The target is a flagellar protein from Bacillaceae.

Target sequence: MGNLMNCPQCGKLFIKTLRDNCDVCYREEEKQYDDVYKFIRRSENRNATLLDVSEGTKVPESKIIQFIHQGRIRVKGFPNFSYPCDGCQKPINDGRLCEECKNRIKSDLSIEDFIKKKAEEALPSYHTDDN

Starting binder: SIKFFFKLIEKHPDELTMEQLLSALVIADVFDKDAYEKILEKMSKKFGKSKEEIKEMHRKNAGGFNFVRDYKILKNVLKKLYKKENQ

Computed backbone of the complex, before any changes:
Amino acid sequence: MGNLMNCPQCGKLFIKTLRDNCDVCYREEEKQYDDVYKFIRRSENRNATLLDVSEGTKVPESKIIQFIHQGRIRVKGFPNFSYPCDGCQKPINDGRLCEECKNRIKSDLSIEDFIKKKAEEALPSYHTDDN
Amino acid sequence: SIKFFFKLIEKHPDELTMEQLLSALVIADVFDKDAYEKILEKMSKKFGKSKEEIKEMHRKNAGGFNFVRDYKILKNVLKKLYKKENQ
Repeated sequence: MGNLMNCPQCGKLFIKTLRDNCDVCYREEEKQYDDVYKFIRRSENRNATLLDVSEGTKVPESKIIQFIHQGRIRVKGFPNFSYPCDGCQKPINDGRLCEECKNRIKSDLSIEDFIKKKAEEALPSYHTDDN
Repeated sequence: SIKFFFKLIEKHPDELTMEQLLSALVIADVFDKDAYEKILEKMSKKFGKSKEEIKEMHRKNAGGFNFVRDYKILKNVLKKLYKKENQ
């Protein structure tokens, strides 16, 4: 039997196995996904904004962004659709991070710098051929 | 670099929780598809779950993942693991 916990979406007790939400919230979320998917698939909605999709489906914007982050909904090529970058809130139309935030993470040397510093402190008079 | 981050994860899958490894998959999915596949393979062996099951868990976790907060948390976990290994 899995862990008993409160559903983060509705607060009701459920038994967690693989999913973090209860069956009711899971099914509601799947219906929301289905509604969003059908909406954006229609050619008349090609120019929809995030707000237009939210209003047309009655699905919260935050949930639509969640579906995009999960890779279930793609809005690349929708000229008027944007949502906030995870790193800096700058509007983006694909993925999770703007290029600036991606580059900042790619060039993050803090772990590498830490390792180099420890290696230098350990090695000035130390032989590295140990098994 | 981000490549070193993934090498530490690949080297220490037994020292990381399911939640931490799912977070690593979210990061790898953005930055390094080869690392994603390697981490996925190691998770499948560690937890006795199919790759398809783990991909579904990754998809759900990705919806709640925050790149600034949760990347920083996992990075700090990896720093501590590296320090323990080399002392």

All structures and effects on binding described here were computed, not measured, and may be mistaken.

## Step 1: G63A and Q87N

G63A, in binder helix 4, and Q87N, at the C-terminus, were together predicted to be harmless. The added methyl group rested against target Gln66, while binder Phe67 lost touch with target Ile105. Position 87 stayed out of the interface. The starting design remained the template, the best design so far.

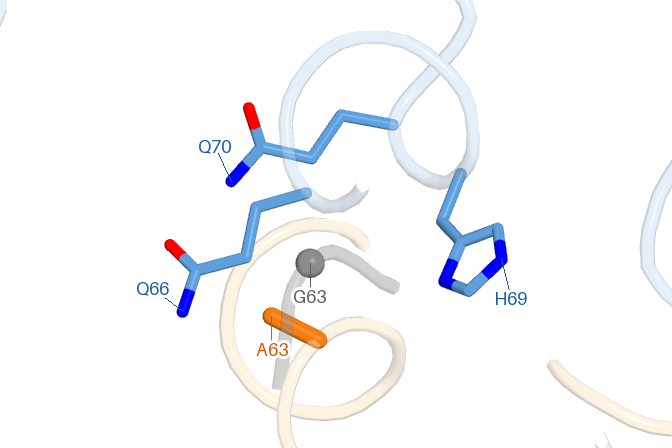
G63A near target Gln66, His69 and Gln70, with the old side chain gray, the new one orange and target residues blue. Dashes in these pictures mark polar contacts in a single prediction; the discussion ignores those that don't recur across predictions.

## Step 2: R59K and A62S

These helix 4 substitutions ranked worse and were dropped. Arg59 had lain against target Gln70 and Arg72, whereas lysine, lacking the broad guanidinium group, found no lasting partner. Ser62 kept the backbone hydrogen bond to target Arg96, but the binder shifted and its Phe65 lost one to that same arginine. Either substitution could have been responsible.

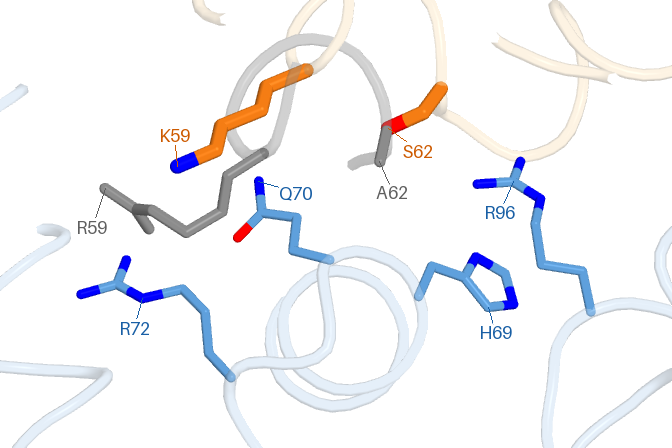
R59K and A62S with target His69, Gln70, Arg72 and Arg96.

## Step 3: F67I and K83R

F67I, in the loop before helix 5, and K83R, within that helix, left the ranking about level and were not kept. Isoleucine preserved the ring's contacts with target Asp86, Arg96 and Leu97, lost Ile105 and added a backbone hydrogen bond to Asp86. A smaller hydrophobic group apparently sufficed. Position 83 engaged nothing.

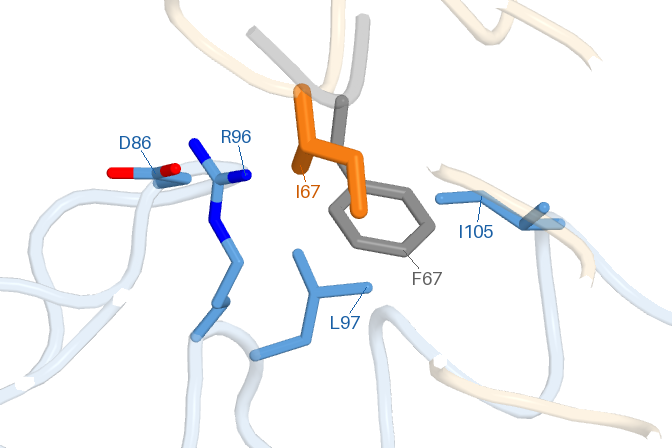
F67I with target Asp86, Arg96, Leu97 and Ile105.

## Step 4: K60Q

K60Q, in helix 4, was predicted to be helpful and entered the template. Lysine had only grazed target Gln70, and glutamine grazed both Gln70 and Tyr26. Binder Phe67 also gained a backbone hydrogen bond to target Asp86. Removing a positive charge near target Arg19 may have helped, though such light contacts did not explain the gain.

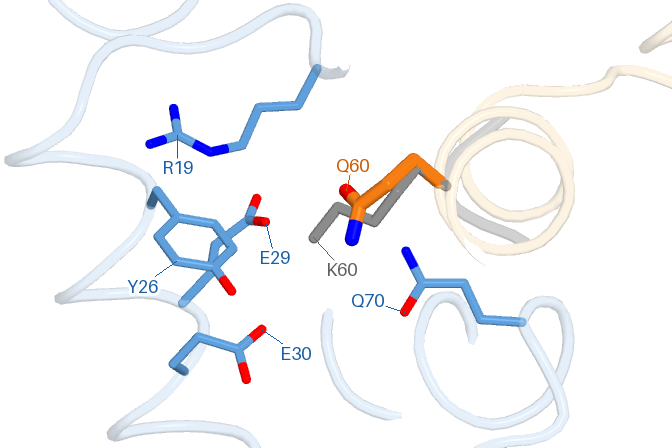
K60Q with target Arg19, Tyr26, Glu30 and Gln70.

## Step 5: F4Y and G64K

The design with F4Y in helix 1 and G64K in helix 4 ranked better and became the template. Tyr4 retained target Ile111 but gave up Phe114. Where glycine had offered no side chain, Lys64 formed a salt bridge with target Asp20. Nearby, binder Arg59 paired with target Glu30, and binder Gln60 settled against target Arg19. The new charge pairs were a plausible cause, but neither substitution was tested alone.

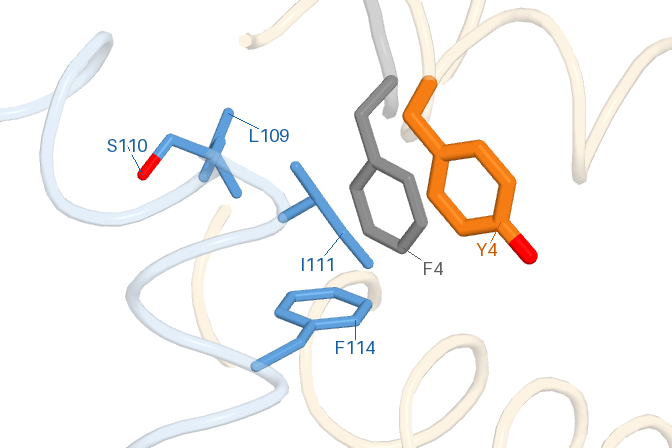
F4Y with target Leu109, Ile111 and Phe114.

## Step 6: V68T

The loop substitution V68T was predicted to be harmless, and the template stood. Valine had leaned on target Gly87, while threonine, similar in shape but polar, hydrogen-bonded to the backbone of target Asp86. Binder Phe5 also lost target Phe114. New hydrogen bonds need not bring a net gain, since their partners must first shed water.

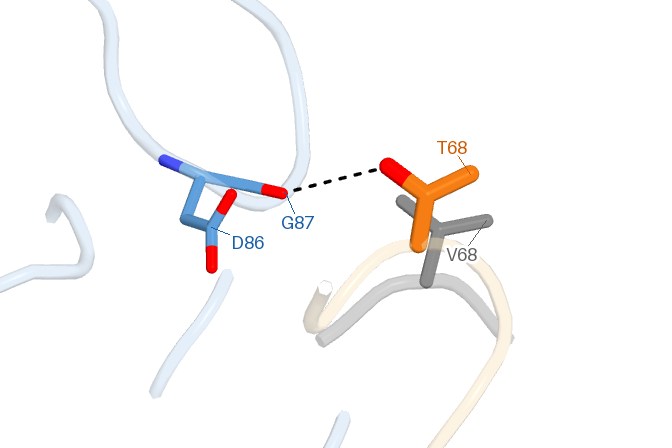
V68T with target Asp86 and Gly87.

## Step 7: I2V and E85Q

Combining I2V in helix 1 with E85Q in helix 5 made little difference to the ranking, so neither was retained. The shorter valine still reached target Lys106 and Leu109, and position 85 had no partner before or after. Salt bridges from binder Arg59 to target Glu30 and binder Lys75 to target Asp113 disappeared without evident cost.

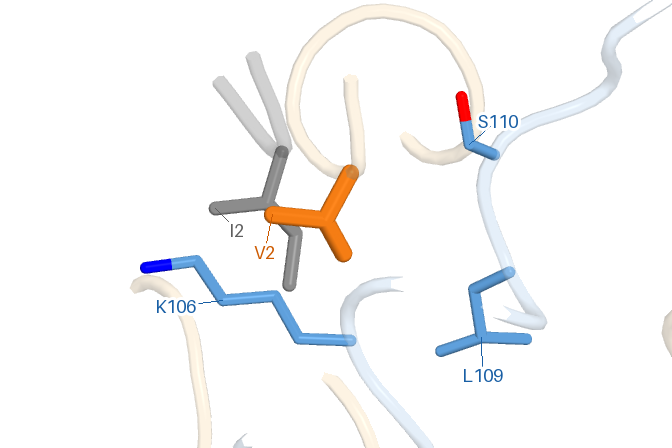
I2V with target Lys106, Leu109 and Ser110.

## Step 8: K49I and K79V

K49I, in a loop, and K79V, in helix 5, were predicted to be harmless as a pair but were not adopted. Ile49 lost lysine's faint contact with target Leu18. Val79 stayed against target Phe114 and removed a positive charge near target Lys117. Any relief may have been offset by binder Lys75 losing target Asp113 and Phe114.

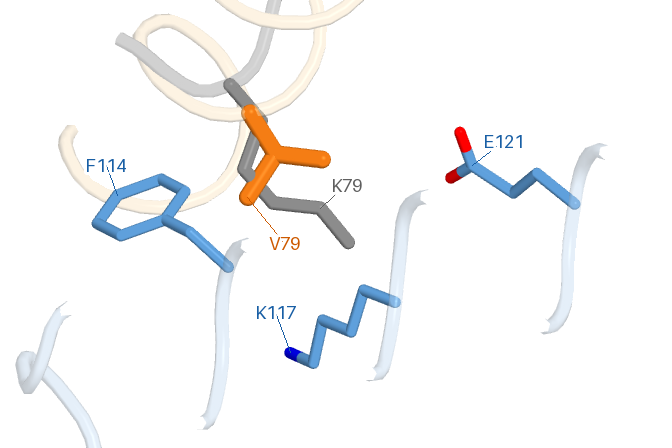
K79V with target Phe114, Lys117 and Glu121.

## Step 9: K79I

On its own, K79I ranked about level with the template, which was kept. Isoleucine touched target Phe114, as lysine and valine had, suggesting that any of these carbon chains could serve. Removing the charge near target Lys117 again brought no net benefit, and the binder's salt bridges to target Glu30 and Asp113 lapsed.

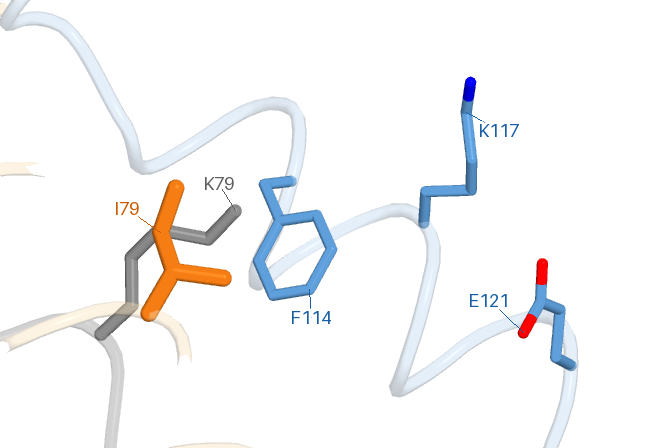
K79I with target Phe114, Lys117 and Glu121.

## Step 10: M18R and K83R

Together, M18R in helix 2 and K83R in helix 5 were predicted to be harmless, leaving the template unchanged. Neither original residue had a stable partner. Arg18 brought a positive charge near target Lys16, and Arg83 merely brushed target Phe114, which binder Phe5 and Lys75 no longer touched. Both sites seemed peripheral.

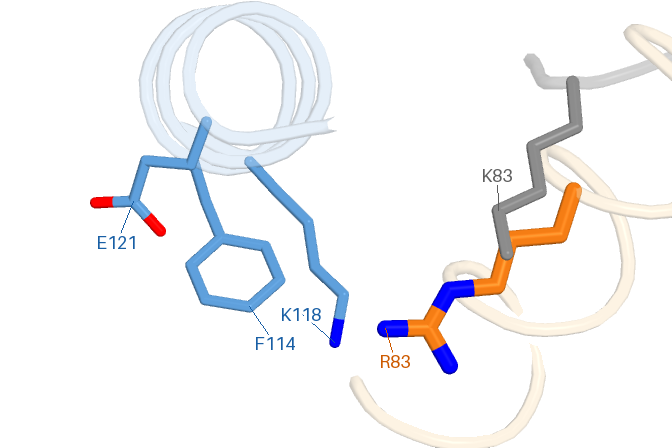
K83R with target Phe114, Lys118 and Glu121.

## Step 11: M57N and F67D

With M57N in helix 4 and F67D in the following loop, the design ranked far worse and was discarded. Asn57 lost methionine's contact with target Leu18. Asp67 abandoned target Arg96, Leu97 and Ile105, only skimming the similarly charged Asp86, and the binder moved. Because isoleucine had been tolerated at 67, lost hydrophobic contact was a likely cause, though the damage could not be assigned to one site.

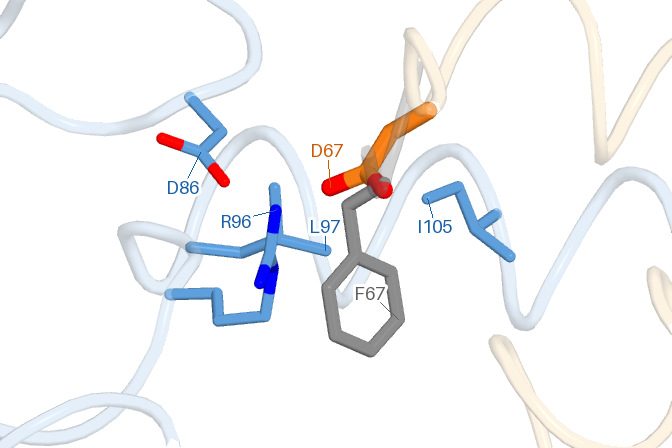
F67D with target Asp86, Arg96, Leu97 and Ile105.

## Step 12: E85Q

Tested alone, E85Q had a roughly neutral predicted effect and was not kept. Neither side chain engaged the target from the end of helix 5. Binder Lys75 and Leu78 lost some contacts without a change in rank, suggesting that these were individually dispensable.

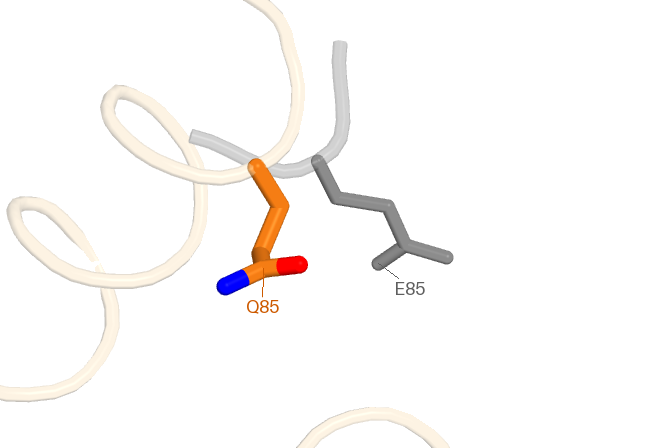
E85Q, with no target residue close enough to be drawn.

## Step 13: F5L and A62D

F5L in helix 1 with A62D in helix 4 was predicted to be very harmful, and the pair was rejected. Leu5 kept target Leu109 but lost Phe114. Asp62 traded alanine's backbone hydrogen bond to target Arg96 for a salt bridge with it. The binder slid, separating its Phe65 from target Arg96 and its Phe67 from target Asp86. Serine at 62 had also accompanied a shift, hinting that this site suited alanine, although neither replacement was isolated.

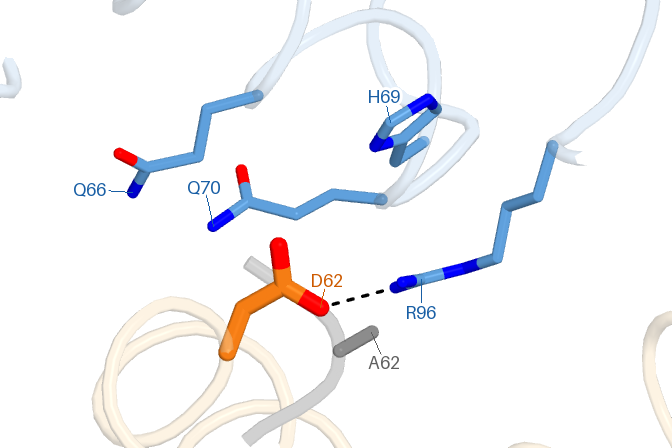
A62D with target Gln66, His69, Gln70 and Arg96.

## Step 14: F31R and L78Y

F31R in helix 2 and L78Y in helix 5 ranked far worse and went no further. Phe31 had nestled among target Lys102, Ile105 and Lys106, and Leu78 had met target Phe114. The variant could not be placed reliably, so its contacts were unknown. Arginine may have been repelled by the lysines, or tyrosine may have been too bulky.

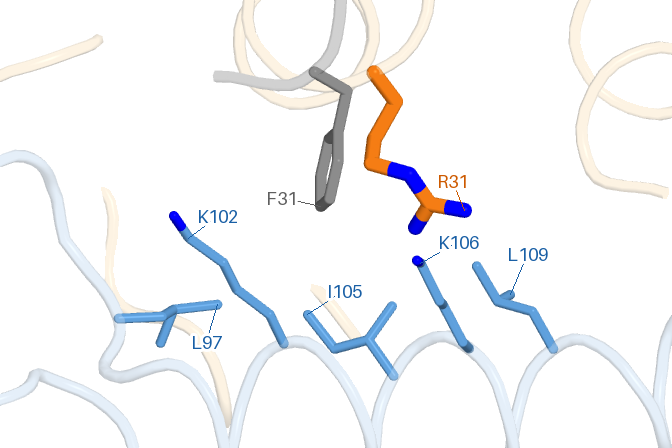
F31R with target Leu97, Lys102, Ile105, Lys106 and Leu109.

## Step 15: M57L

M57L, in helix 4, was predicted to be harmless and was not carried forward. Leucine took over methionine's contact with target Leu18, which asparagine had lost. That contact apparently called for a hydrophobic side chain, with no particular need for sulfur.

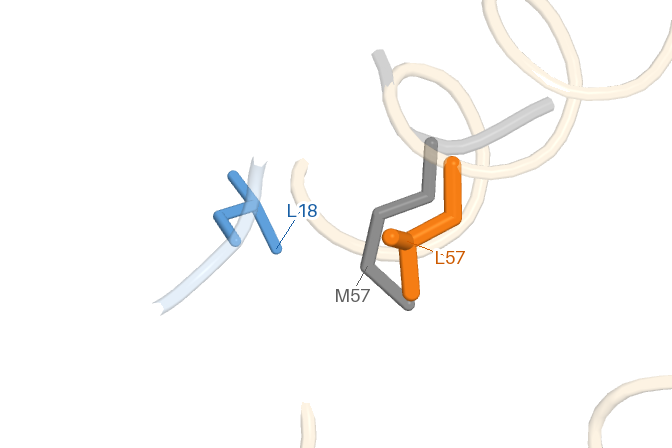
M57L with target Leu18.

## Step 16: E56K and K64D

Reversing two charges in helix 4, E56K and K64D, was predicted to be harmful, so the template stayed. Position 56 remained unpartnered. Asp64 hydrogen-bonded to target Gln66 but could not replace lysine's salt bridge to target Asp20. Binder Arg59 and Gln60 also lost their links to target Glu30 and Arg19. This fitted a preference for positive charge at 64, without excluding an effect of E56K.

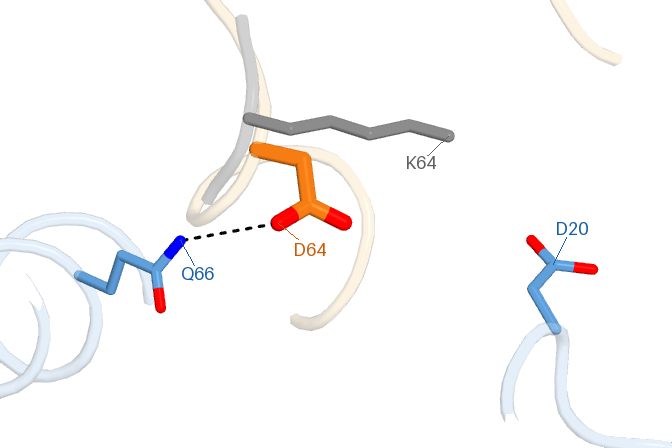
K64D with target Asp20 and Gln66.

## Step 17: K7D

The ranking hardly moved with K7D in helix 1, and it was set aside. Neither lysine nor aspartate held on to the target, which probably explained why even a charge reversal was tolerated.

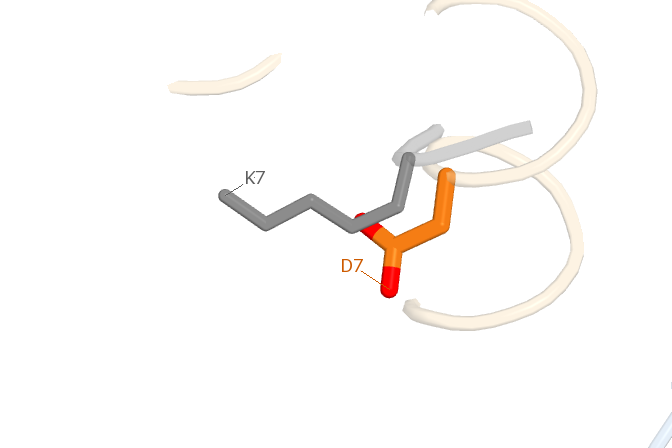
K7D, with no target residue near enough to be shown.

## Step 18: V26Y and R59W

V26Y in helix 2 and R59W in helix 4 were predicted to be strongly harmful and were dropped. Binder Tyr26, like valine, only brushed target Arg96. Trp59 kept contact with target Gln70 and Arg72 but could not form the salt bridge to Glu30. That bridge had vanished harmlessly before, so the contacts did not fully explain the fall. Either bulky ring may have fitted poorly.

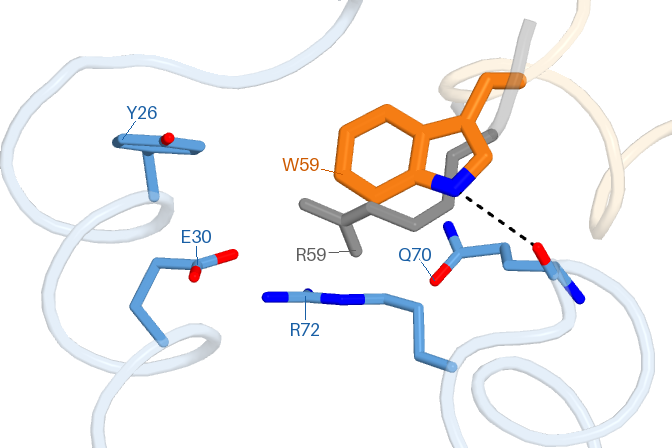
R59W with target Tyr26, Glu30, Gln70 and Arg72.

## The final design

The best design came from step 5 and carried F4Y, K60Q and G64K. It ranked far better than the start, and its interface was modelled with confidence.

Final binder: SIKYFFKLIEKHPDELTMEQLLSALVIADVFDKDAYEKILEKMSKKFGKSKEEIKEMHRQNAGKFNFVRDYKILKNVLKKLYKKENQ

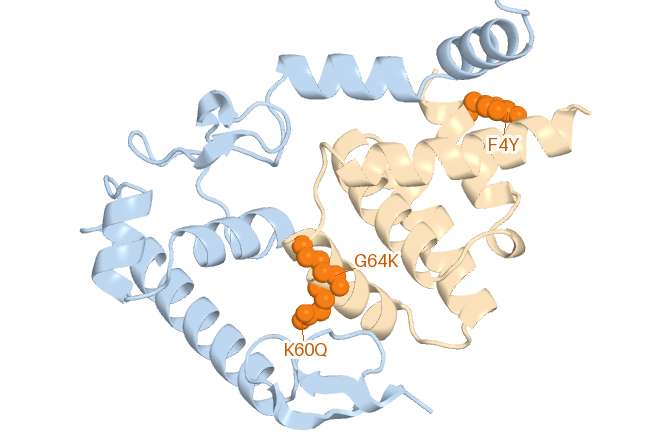
The whole final complex, with the target pale blue, the binder pale orange and side chains that differ from the start as orange spheres.

## What the predictions favored

The predictions favored hydrophobic cover along the target helix running from Lys102 to Phe114, supplied by binder Ile2, Tyr4, Phe5, Phe31, Tyr71, Leu78 and Tyr82. Binder Tyr71 and Lys75 added polar links to target Asp108. Binder position 67 suited phenylalanine or isoleucine beside target Arg96 and Leu97, and position 57 suited methionine or leucine against target Leu18.

On binder helix 4, the favored pattern was arginine at 59 near target Glu30 and Gln70, neutral glutamine at 60, alanine at 62 with its backbone bonded to target Arg96, and lysine at 64 facing target Asp20. Only the glutamine's benefit was shown in isolation.

The predictions argued against charged or polar residues at binder positions 31, 57 and 67, against aspartate at 62 or 64, and against replacing Arg59, although each warning came from paired substitutions. Changes at peripheral binder positions such as 7, 83 and 85 offered no predicted gain.